# Replacements in a nanobody against N-acetylmuramoyl-L-alanine amidase

The target was N-acetylmuramoyl-L-alanine amidase from a Gammaproteobacteria bacterium.

Target sequence, possibly a single domain: MRLGEVRFALVHHDACADTGFHYRITASGKTEACASESERVGRAHCIEIALEGDFSGRPPDDPQLKGLRALLLTLKQRYPRIAIGGHRQVRGEKTTCPGRRFPLRELLDWSRSGLLAERDAALEADVERQYRPPN

Starting nanobody and first reference, numbered sequentially: QVQLQESGGGLVQAGGSLRLSCAASGSLSDLNRFGWYRQAPGKQRELVAHSLNETLTYYADSVKGRFTISRDNAKNTVYLQMNSLKPEDTAVYYCNAFDISDGGEVDEYWGQGTQVTVSS

In silico complex, binder last:
Amino acid sequence: MRLGEVRFALVHHDACADTGFHYRITASGKTEACASESERVGRAHCIEIALEGDFSGRPPDDPQLKGLRALLLTLKQRYPRIAIGGHRQVRGEKTTCPGRRFPLRELLDWSRSGLLAERDAALEADVERQYRPPN
Amino acid sequence: QVQLQESGGGLVQAGGSLRLSCAASGSLSDLNRFGWYRQAPGKQRELVAHSLNETLTYYADSVKGRFTISRDNAKNTVYLQMNSLKPEDTAVYYCNAFDISDGGEVDEYWGQGTQVTVSS
């Protein structure tokens, strides 16, 4: 079953029963591949990411969040327009995944800010001008 | 401050091989997040290959099976081995790296590029 055009990266805790995963982030922040990005393991057009742990009562530790950000950054390199979200934001699904204490707002703000935002704008401009590389 | 310096480009006949090097200097926290891009005249810059960690690497479909990325952490150097080169591989090749702080701040670094020309 093929994933189709990648449009979303969706974050879950690893005990989420509603989906398989392309990637799993261990509690220490290591990224493990679980399936090819060409395969559908959950929603169409979604890269499904699991974080090891239970975030209903506590947030992930800093190393795990750093590992997640590193994965998301590499996904944005492959799929520049990928949108990042949490499972509980999917319309029509009633869940608290990835967990109430998961810092979803902070993650989304990070994904749209600073150098990441500037890179996306520069990439669009480069395509239109048939470009010079940045320094 | 981090600087990236590419080398190893040049002119090669189709079917030949080249190995590109990218030496990193300065205070890069690790070489786990690096990549190679290329840009041909009149075309969009494209990702060729990149690494997330020691076990996760990704290649563009156009180079799979022909190109290999690798690294030497002791030398702070990353490589792109390019085999079975084709004229459509002609481009300026850039090395790229990211550093991510504990607070999530991203620093992105680019080399100046090295020309690869594949003649038929």
């Amino acid at each position: 079953m093929r994933l189709g055009e990648v449009r979303f990266a969706l974050v879950h805790h690893d005990a989420c029963a509603d989906t398989g995963f392309h990637y799993r982030i261990t509690a220490s922040g290591k990224t493990e591949a679980c399936a090819s990005e060409s395969e559908r393991v959950g929603r169409a057009h979604c890269i499904e990411i699991a974080l090891e742990g239970d975030f209903s009562g506590r947030p992930p530790d800093d190393p795990q969040l750093k590992g997640l950000r590193a994965l998301l950054l590499t996904l944005k390199q492959r799929y520049p327009r990928i949108a990042i979200g949490g499972h509980r934001q999917v319309r029509g699904e009633k869940t608290t995944c990835p967990g109430r204490r998961f810092p979803l707002r902070e993650l989304l703000d990070w994904s749209r800010s600073g150098l990441l935002a500037e890179r996306d704008a520069a990439l669009e401009a480069d395509v239109e001008r048939q470009y010079r590389p940045p320094n | 401050q981090v600087q990236l310096q590419e080398s190893g480009g040049g002119l090669v006949q189709a079917g030949g091989s080249l190995r590109l090097s990218c030496a990193a200097s300065g205070s890069l926290s690790d070489l786990n997040r690096f990549g190679w891009y290329r840009q041909a005249p009149g075309k969009q810059r494209e990702l060729v290959a990149h690494s997330l960690n020691e076990t996760l690497t990704y290649y563009a479909d156009s180079v799979k099976g022909r190109f290999t990325i690798s690294r030497d952490n002791a030398k702070n150097t990353v490589y792109l081995q390019m085999n079975s080169l084709k004229p459509e591989d002609t481009a300026v090749y850039y090395c790229n790296a990211f550093d991510i702080s504990d607070g999530g701040e991203v620093d992105e670094y680019w080399g100046q590029g090295t020309q690869v020309t594949v003649s038929s």

All structures were computed, and every statement about binding is a prediction drawn from those models, not a measurement.

## p.Arg33Val/p.Phe98Leu/p.Glu108Asp

These replacements were predicted to be tolerated, and the reference stayed unchanged. In CDR1, Val33 packed on target Thr74, where arginine had made no steady contact. In CDR3, Leu98 kept phenylalanine's contact with target Gln77 but lost Leu73 and Arg119, and the shorter Asp108 gave up the salt bridge to Arg119. Gains and losses may have cancelled.

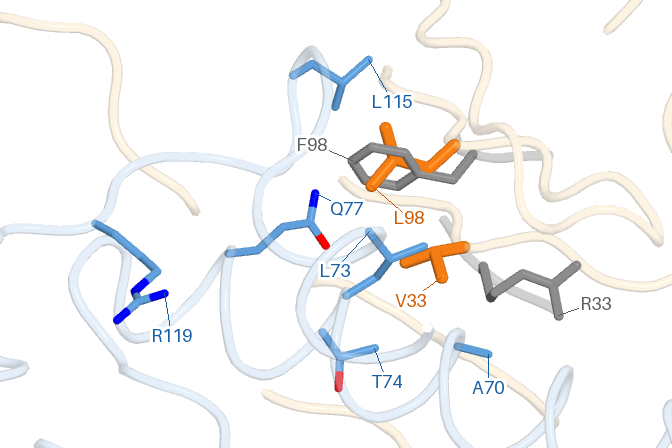
The replacements p.Phe98Leu and p.Arg33Val near target Leu73, Thr74, Gln77 and Arg119, with old side chains gray, new ones orange and target residues blue. Each close-up shows one of several predicted models, with close polar atoms joined by dashes; the text counts only contacts that most of the models share.

## p.Tyr58Asn/p.Ile100Leu/p.Gly104Asn

Computed binding went down sharply, and the variant had no reliable placement on the target. In the reference, Tyr58 of CDR2 had hydrogen-bonded to target Tyr23 and packed on Tyr23 and Arg78. In CDR3, Ile100 had lain against target Arg69, Ala70 and Leu73, while the backbones of Ile100 and Gly104 bonded to target Lys66 and Trp110, respectively. No single replacement could be blamed.

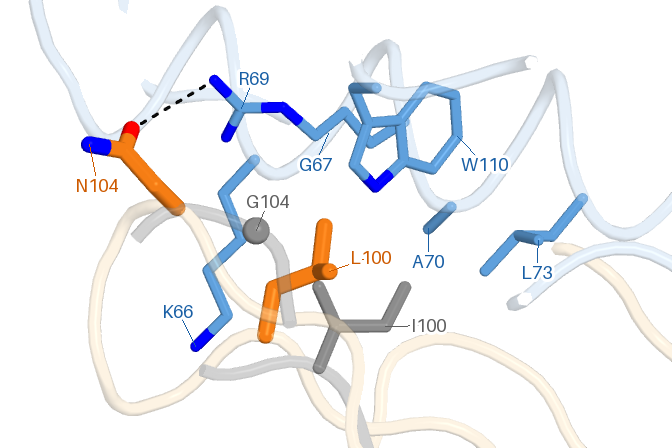
The replacements p.Ile100Leu and p.Gly104Asn beside target Lys66, Arg69, Leu73 and Trp110.

## p.Phe98Asp

This variant was expected to be a much weaker binder, and its position on the target was uncertain. Phe98 had covered target Leu73, Gln77 and Arg119. Aspartate probably failed because it offered little nonpolar surface and placed a charge, costly to strip of water, against the leucine of a target helix.

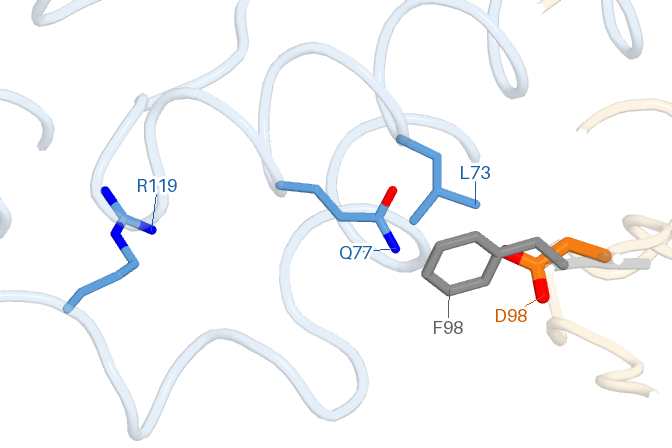
The replacement p.Phe98Asp near target Leu73, Gln77 and Arg119.

## p.Asn32Asp/p.Ile100Leu

The pair gave a poorer predicted binder. Asp32 in CDR1 only grazed target Lys66, where asparagine had made no steady contact. Leu100 kept the backbone hydrogen bond to Lys66 and packed on target Lys66, Arg69 and Ala70, but no longer on Leu73. Binder Asp102 gained a backbone bond to Arg69, while binder His50 stopped packing on target Gln77. Isoleucine's branching may suit Leu73 better, although neither replacement was tested alone.

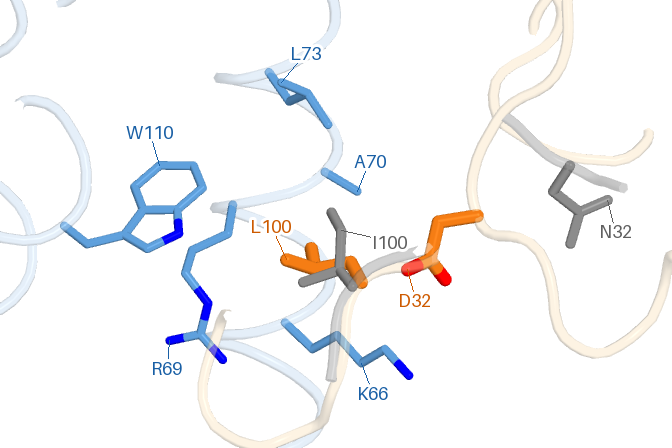
The replacements p.Ile100Leu and p.Asn32Asp near target Lys66, Arg69, Ala70 and Leu73.

## p.Tyr58Asn/p.Glu105Arg

These replacements were predicted to be highly damaging, and no dependable complex emerged. Glu105 in CDR3 had no steady target contact to lose, whereas position 58 gave up the ring that had rested on target Tyr23 and Arg78. That loss was the likelier cause in this background, though the charge reversal could have contributed.

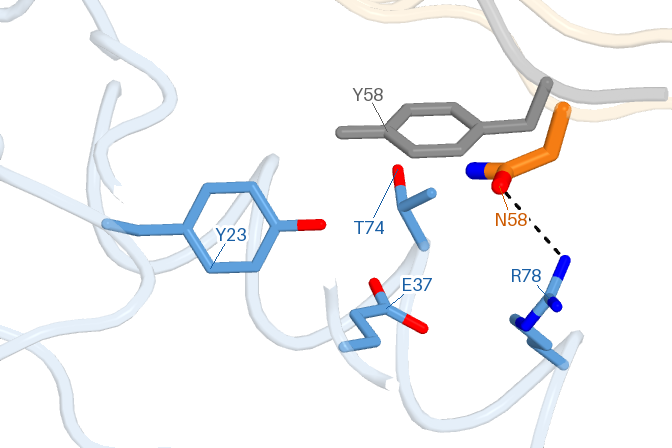
The replacement p.Tyr58Asn near target Tyr23, Glu37, Thr74 and Arg78.

## p.Asn53Ser/p.Tyr58Glu/p.Phe98Glu

Computed binding fell steeply, leaving the nanobody without a convincing position. Asn53 in CDR2 had only brushed target Thr31, but both aromatic residues had supplied packing, Tyr58 on target Tyr23 and Arg78, and Phe98 around target Leu73. Glutamate at 98 plausibly met the same difficulty as aspartate, although its effect was not isolated.

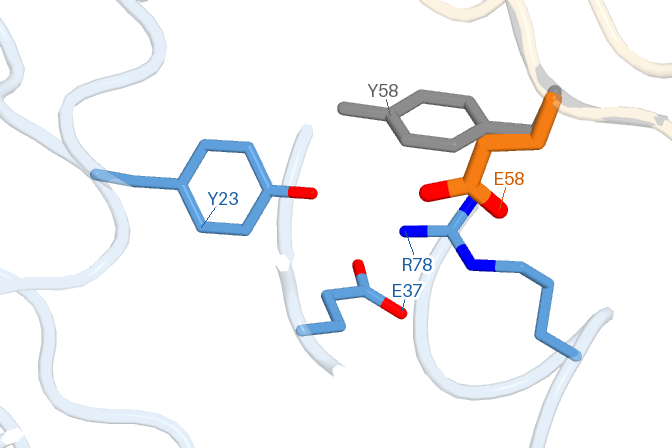
The replacement p.Tyr58Glu, laid onto the earlier design's pose, near target Tyr23, Glu37 and Arg78.

## p.Arg33Val

On its own, this replacement was predicted to be advantageous, and the variant became the reference. Arg33 had made no steady contact, whereas valine packed on target Thr74. A compact nonpolar side chain probably fitted against the threonine's methyl group better than a long, charged one. This suggested that the accompanying replacements in the first variant had together masked its benefit.

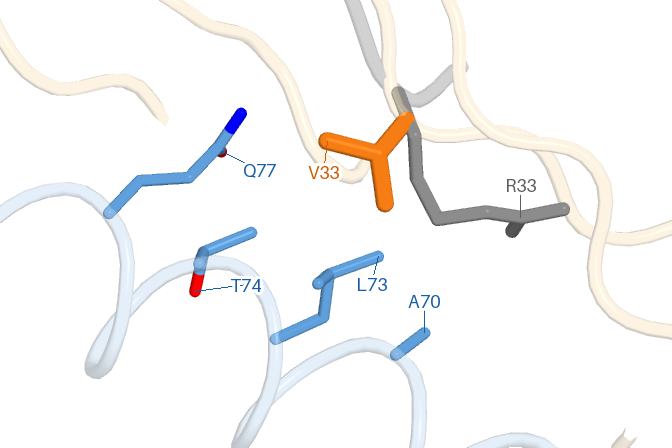
The replacement p.Arg33Val beside target Ala70, Leu73, Thr74 and Gln77.

## p.Leu56Val/p.Tyr58Asn/p.Phe98Leu

Computed binding went up, and all three replacements were carried into the new reference. Val56 in CDR2 stayed on target Thr31 and exchanged contact with target Ala33 for Glu32. Tyr58 had by then packed only on target Arg78, and asparagine kept that contact while adding a hydrogen bond. Leu98 held target Leu73 and Gln77 but released Leu115, and binder Val106 gained packing on Leu73.

Asn58 had appeared in two strongly unfavorable variants, so its effect seemed to depend on the surrounding sequence. With Val33 present and the Tyr23 contact already gone, the ring may have become dispensable. The credit could not be divided among the replacements.

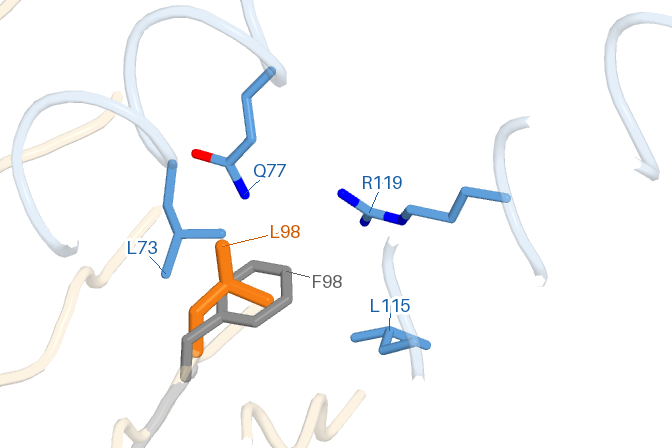
The replacement p.Phe98Leu near target Leu73, Gln77, Leu115 and Arg119.

## p.Glu105Arg/p.Glu108Asn

This pair was predicted to be tolerated, with no clear gain, and was not kept. Position 105 made no steady contact as either residue. Asn108 still packed on target Leu115 but lost the salt bridge to target Arg119, which suggested that this charge pair contributed little.

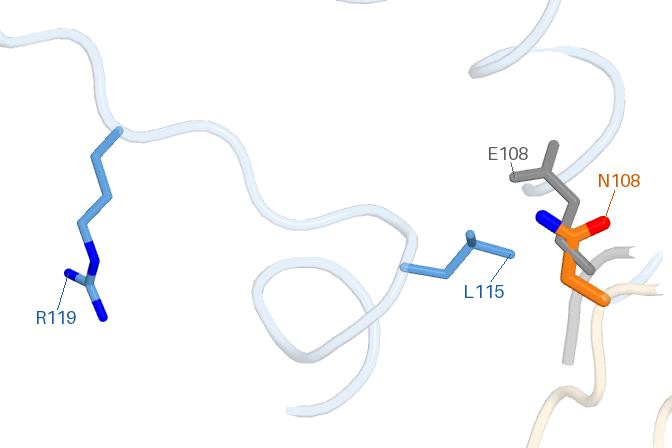
The replacement p.Glu108Asn near target Leu115 and Arg119.

## p.Asn58Asp/p.Gly104Ser/p.Glu108Gly

The variant was a far poorer predicted binder and could not be placed with confidence. The replaced residues had supplied a hydrogen bond and packing to target Arg78 (Asn58), a backbone bond to target Trp110 (Gly104), and contacts with target Leu115 and Arg119 (Glu108). Aspartate might seem a natural partner for Arg78, but target Glu37 also lay nearby and could have repelled it. Altered flexibility in CDR3 was another possible cause.

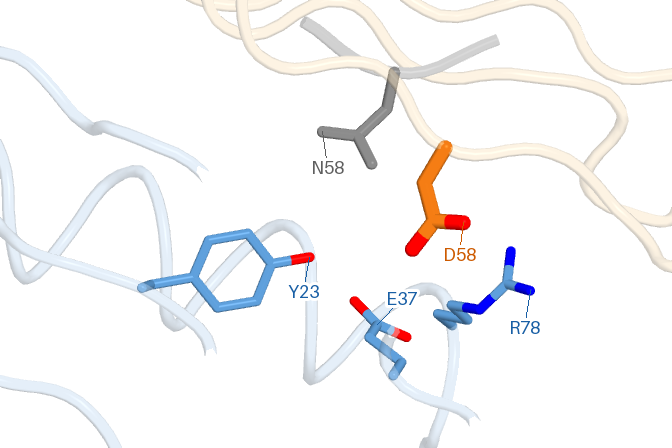
The replacement p.Asn58Asp near target Tyr23, Glu37 and Arg78.

## p.Asn58Met

Methionine was expected to make a weaker binder. It still packed on target Arg78 but lost the hydrogen bond. Other packing disappeared too: binder Leu52 from target Thr74, binder Val56 from target Glu32, and binder Val106 from target Trp110. In this background, asparagine's small polar amide probably helped seat the nanobody in a way that packing alone could not.

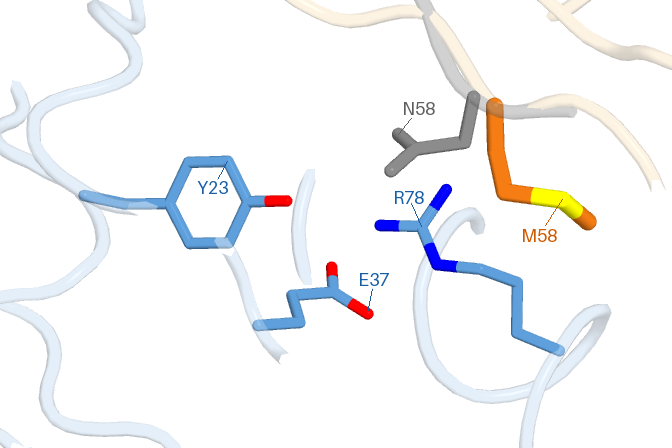
The replacement p.Asn58Met near target Tyr23, Glu37 and Arg78.

## p.Asn53Trp

Computed binding dropped a long way. Asn53 had hydrogen-bonded to the backbone of target Thr31, in a strand, whereas tryptophan packed on target Lys30 and the nanobody shifted. Binder Thr55 picked up a bond to the Thr31 backbone, but binder Leu52 lost target Thr31 and Thr74, and binder Val56 lost target Glu32. The bulky ring appeared to have levered CDR2 out of place.

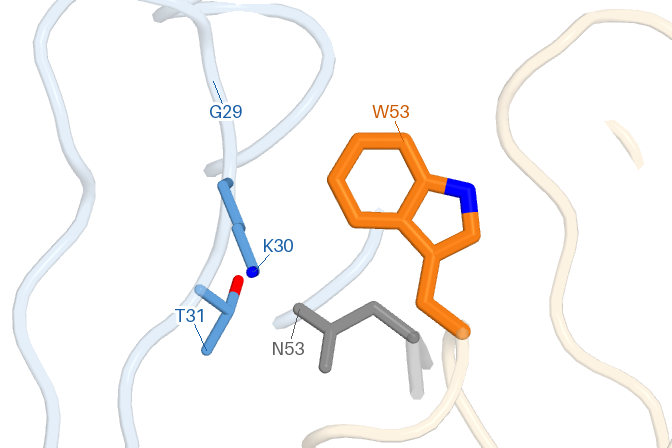
The replacement p.Asn53Trp beside target Gly29, Lys30 and Thr31.

## p.Glu105Arg

Tested alone, this replacement left computed binding about level, and the reference was retained. Neither glutamate nor arginine held a steady target contact, so the charge at this position probably mattered little. That made Arg105 a less likely cause of the earlier decline alongside p.Tyr58Asn.

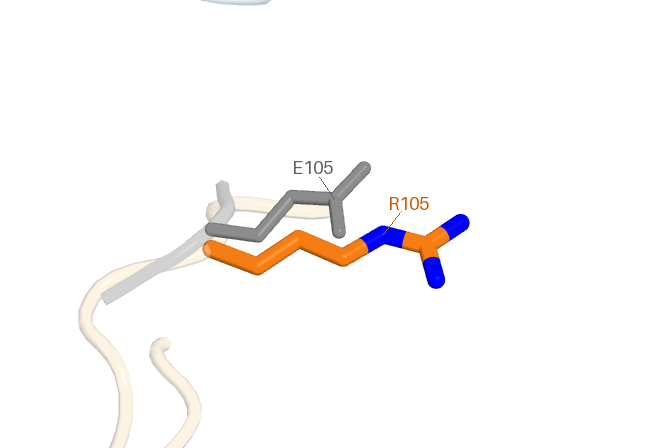
The replacement p.Glu105Arg, with no target residue close enough to be drawn.

## p.Gly104Asn/p.Asp107Tyr

Together these gave a better predicted binder, which became the reference. Asn104 preserved the backbone hydrogen bond to target Trp110 and added packing on target Arg69, which glycine had no side chain to reach. Position 107 in CDR3 made no steady contact before or after. The new packing offered a plausible explanation, but an indirect effect of Tyr107 remained possible, and Asn104 had earlier been part of a strongly unfavorable combination.

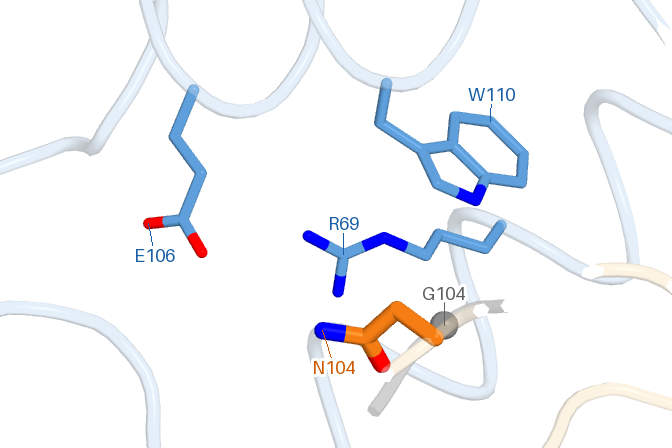
The replacement p.Gly104Asn near target Arg69, Glu106 and Trp110.

## p.Val33Thr/p.Val56Asp

These replacements were predicted to be severely damaging, and the model settled on no reliable arrangement. Val33 had packed on target Thr74 and Val56 on target Thr31. Threonine swapped a methyl group for a hydroxyl, and aspartate introduced a charge. Making these nonpolar contacts polar probably cost packing, although either replacement could have dominated.

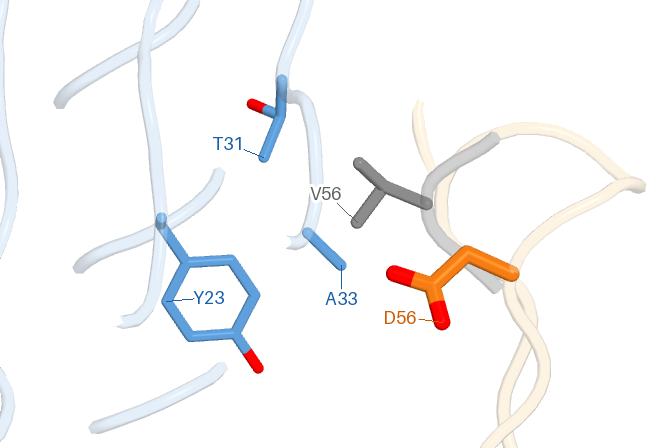
The replacement p.Val56Asp near target Tyr23, Thr31 and Ala33.

## p.Ser29Ile/p.Leu31Met/p.Leu52Thr

This variant was expected to be a much weaker binder. In CDR1, Ser29 had grazed target Lys66 and Leu31 had packed on it, but neither new residue made steady contact. Leu52 in CDR2 had spanned target Thr31, Ala70, Leu71 and Thr74, while threonine reached only Ala70. Binder Asn53 lost its bond to the target Thr31 backbone, though binder Val33 gained target Leu73. Underfilling the space between strand and helix was a likely cause, but was not isolated.

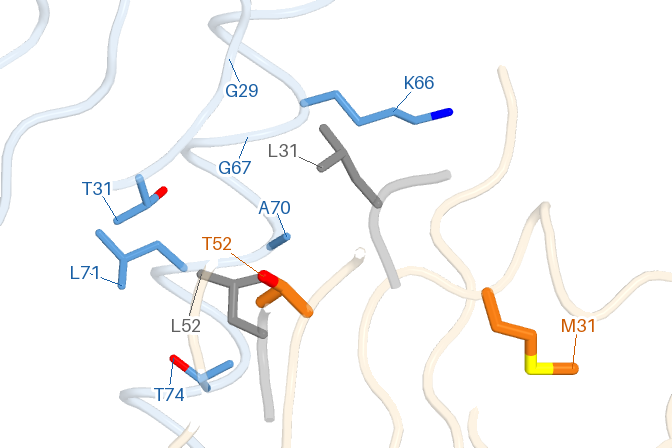
The replacements p.Leu52Thr and p.Leu31Met near target Thr31, Lys66, Ala70, Leu71 and Thr74.

## p.His50Thr/p.Thr55Ile/p.Glu108Val

Computed binding went down substantially, and the reference stood. His50 in CDR2 had packed on target Thr74, Gln77 and Arg78 and hydrogen-bonded to the latter two, whereas threonine kept only a bond to Arg78. Ile55 lost threonine's faint contact with target Thr31. Val108 packed on target Arg119, where glutamate had only skimmed target Leu115. The nanobody shifted, and binder Leu52 left Thr74. Losing the histidine ring probably mattered most, though the other replacements may have contributed.

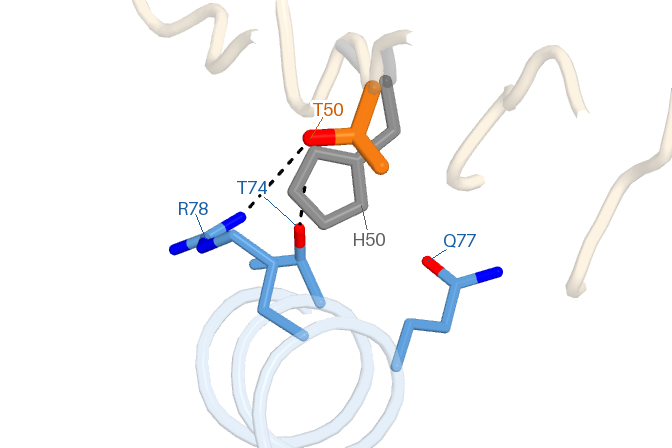
The replacement p.His50Thr near target Thr74, Gln77 and Arg78, with the old binder laid onto the new pose.

## The final design

The best design carried p.Arg33Val/p.Leu56Val/p.Tyr58Asn/p.Phe98Leu/p.Gly104Asn/p.Asp107Tyr. It was a far better predicted binder than the starting nanobody, with a confidently modelled interface.

Final sequence: QVQLQESGGGLVQAGGSLRLSCAASGSLSDLNVFGWYRQAPGKQRELVAHSLNETVTNYADSVKGRFTISRDNAKNTVYLQMNSLKPEDTAVYYCNALDISDGNEVYEYWGQGTQVTVSS

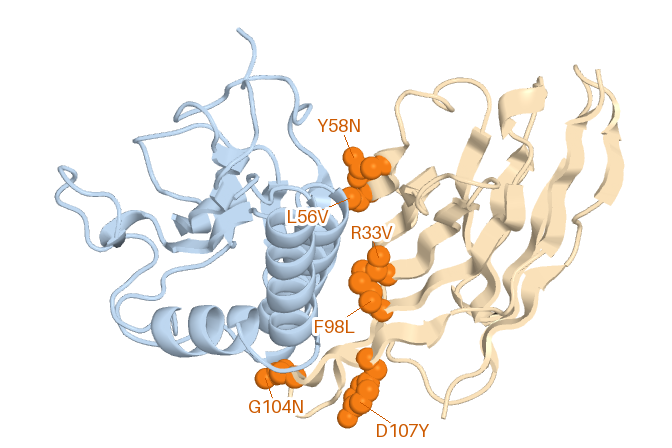
The whole final complex, with the target pale blue, the binder pale orange and the side chains that differ from the start as orange spheres.

## What the predictions favored against this target

The predictions favored nonpolar side chains along the target's helical face from Lys66 to Arg78. These were binder Val33 on Thr74, Leu52 bridging that helix and the Thr31 strand, leucine or phenylalanine at 98 on Leu73 and Gln77, and Ile100 across Lys66, Arg69, Ala70 and Leu73. Binder Leu31 on target Lys66, Val56 on target Thr31, and Val106 on target Leu73 and Trp110 extended this packing.

Hydrogen bonds surrounded those contacts. Target Gln77 was met by binder His50, Asn96 and framework Tyr37, and target Arg78 by His50 and Asn58, the latter favored only in combination with other replacements. Binder Asn53 bonded to the target Thr31 backbone, while the backbones of binder Ile100 and Asn104 held target Lys66 and Trp110. Charge at binder position 105 and the salt bridge from 108 seemed to matter little.

Single replacements argued against aspartate at binder position 98, a bulky ring at 53, and methionine in place of Asn58. Combined replacements suggested, less firmly, avoiding acids at 56 and 58, a polar residue at 33, leucine at 100, and smaller side chains at 50 and 52.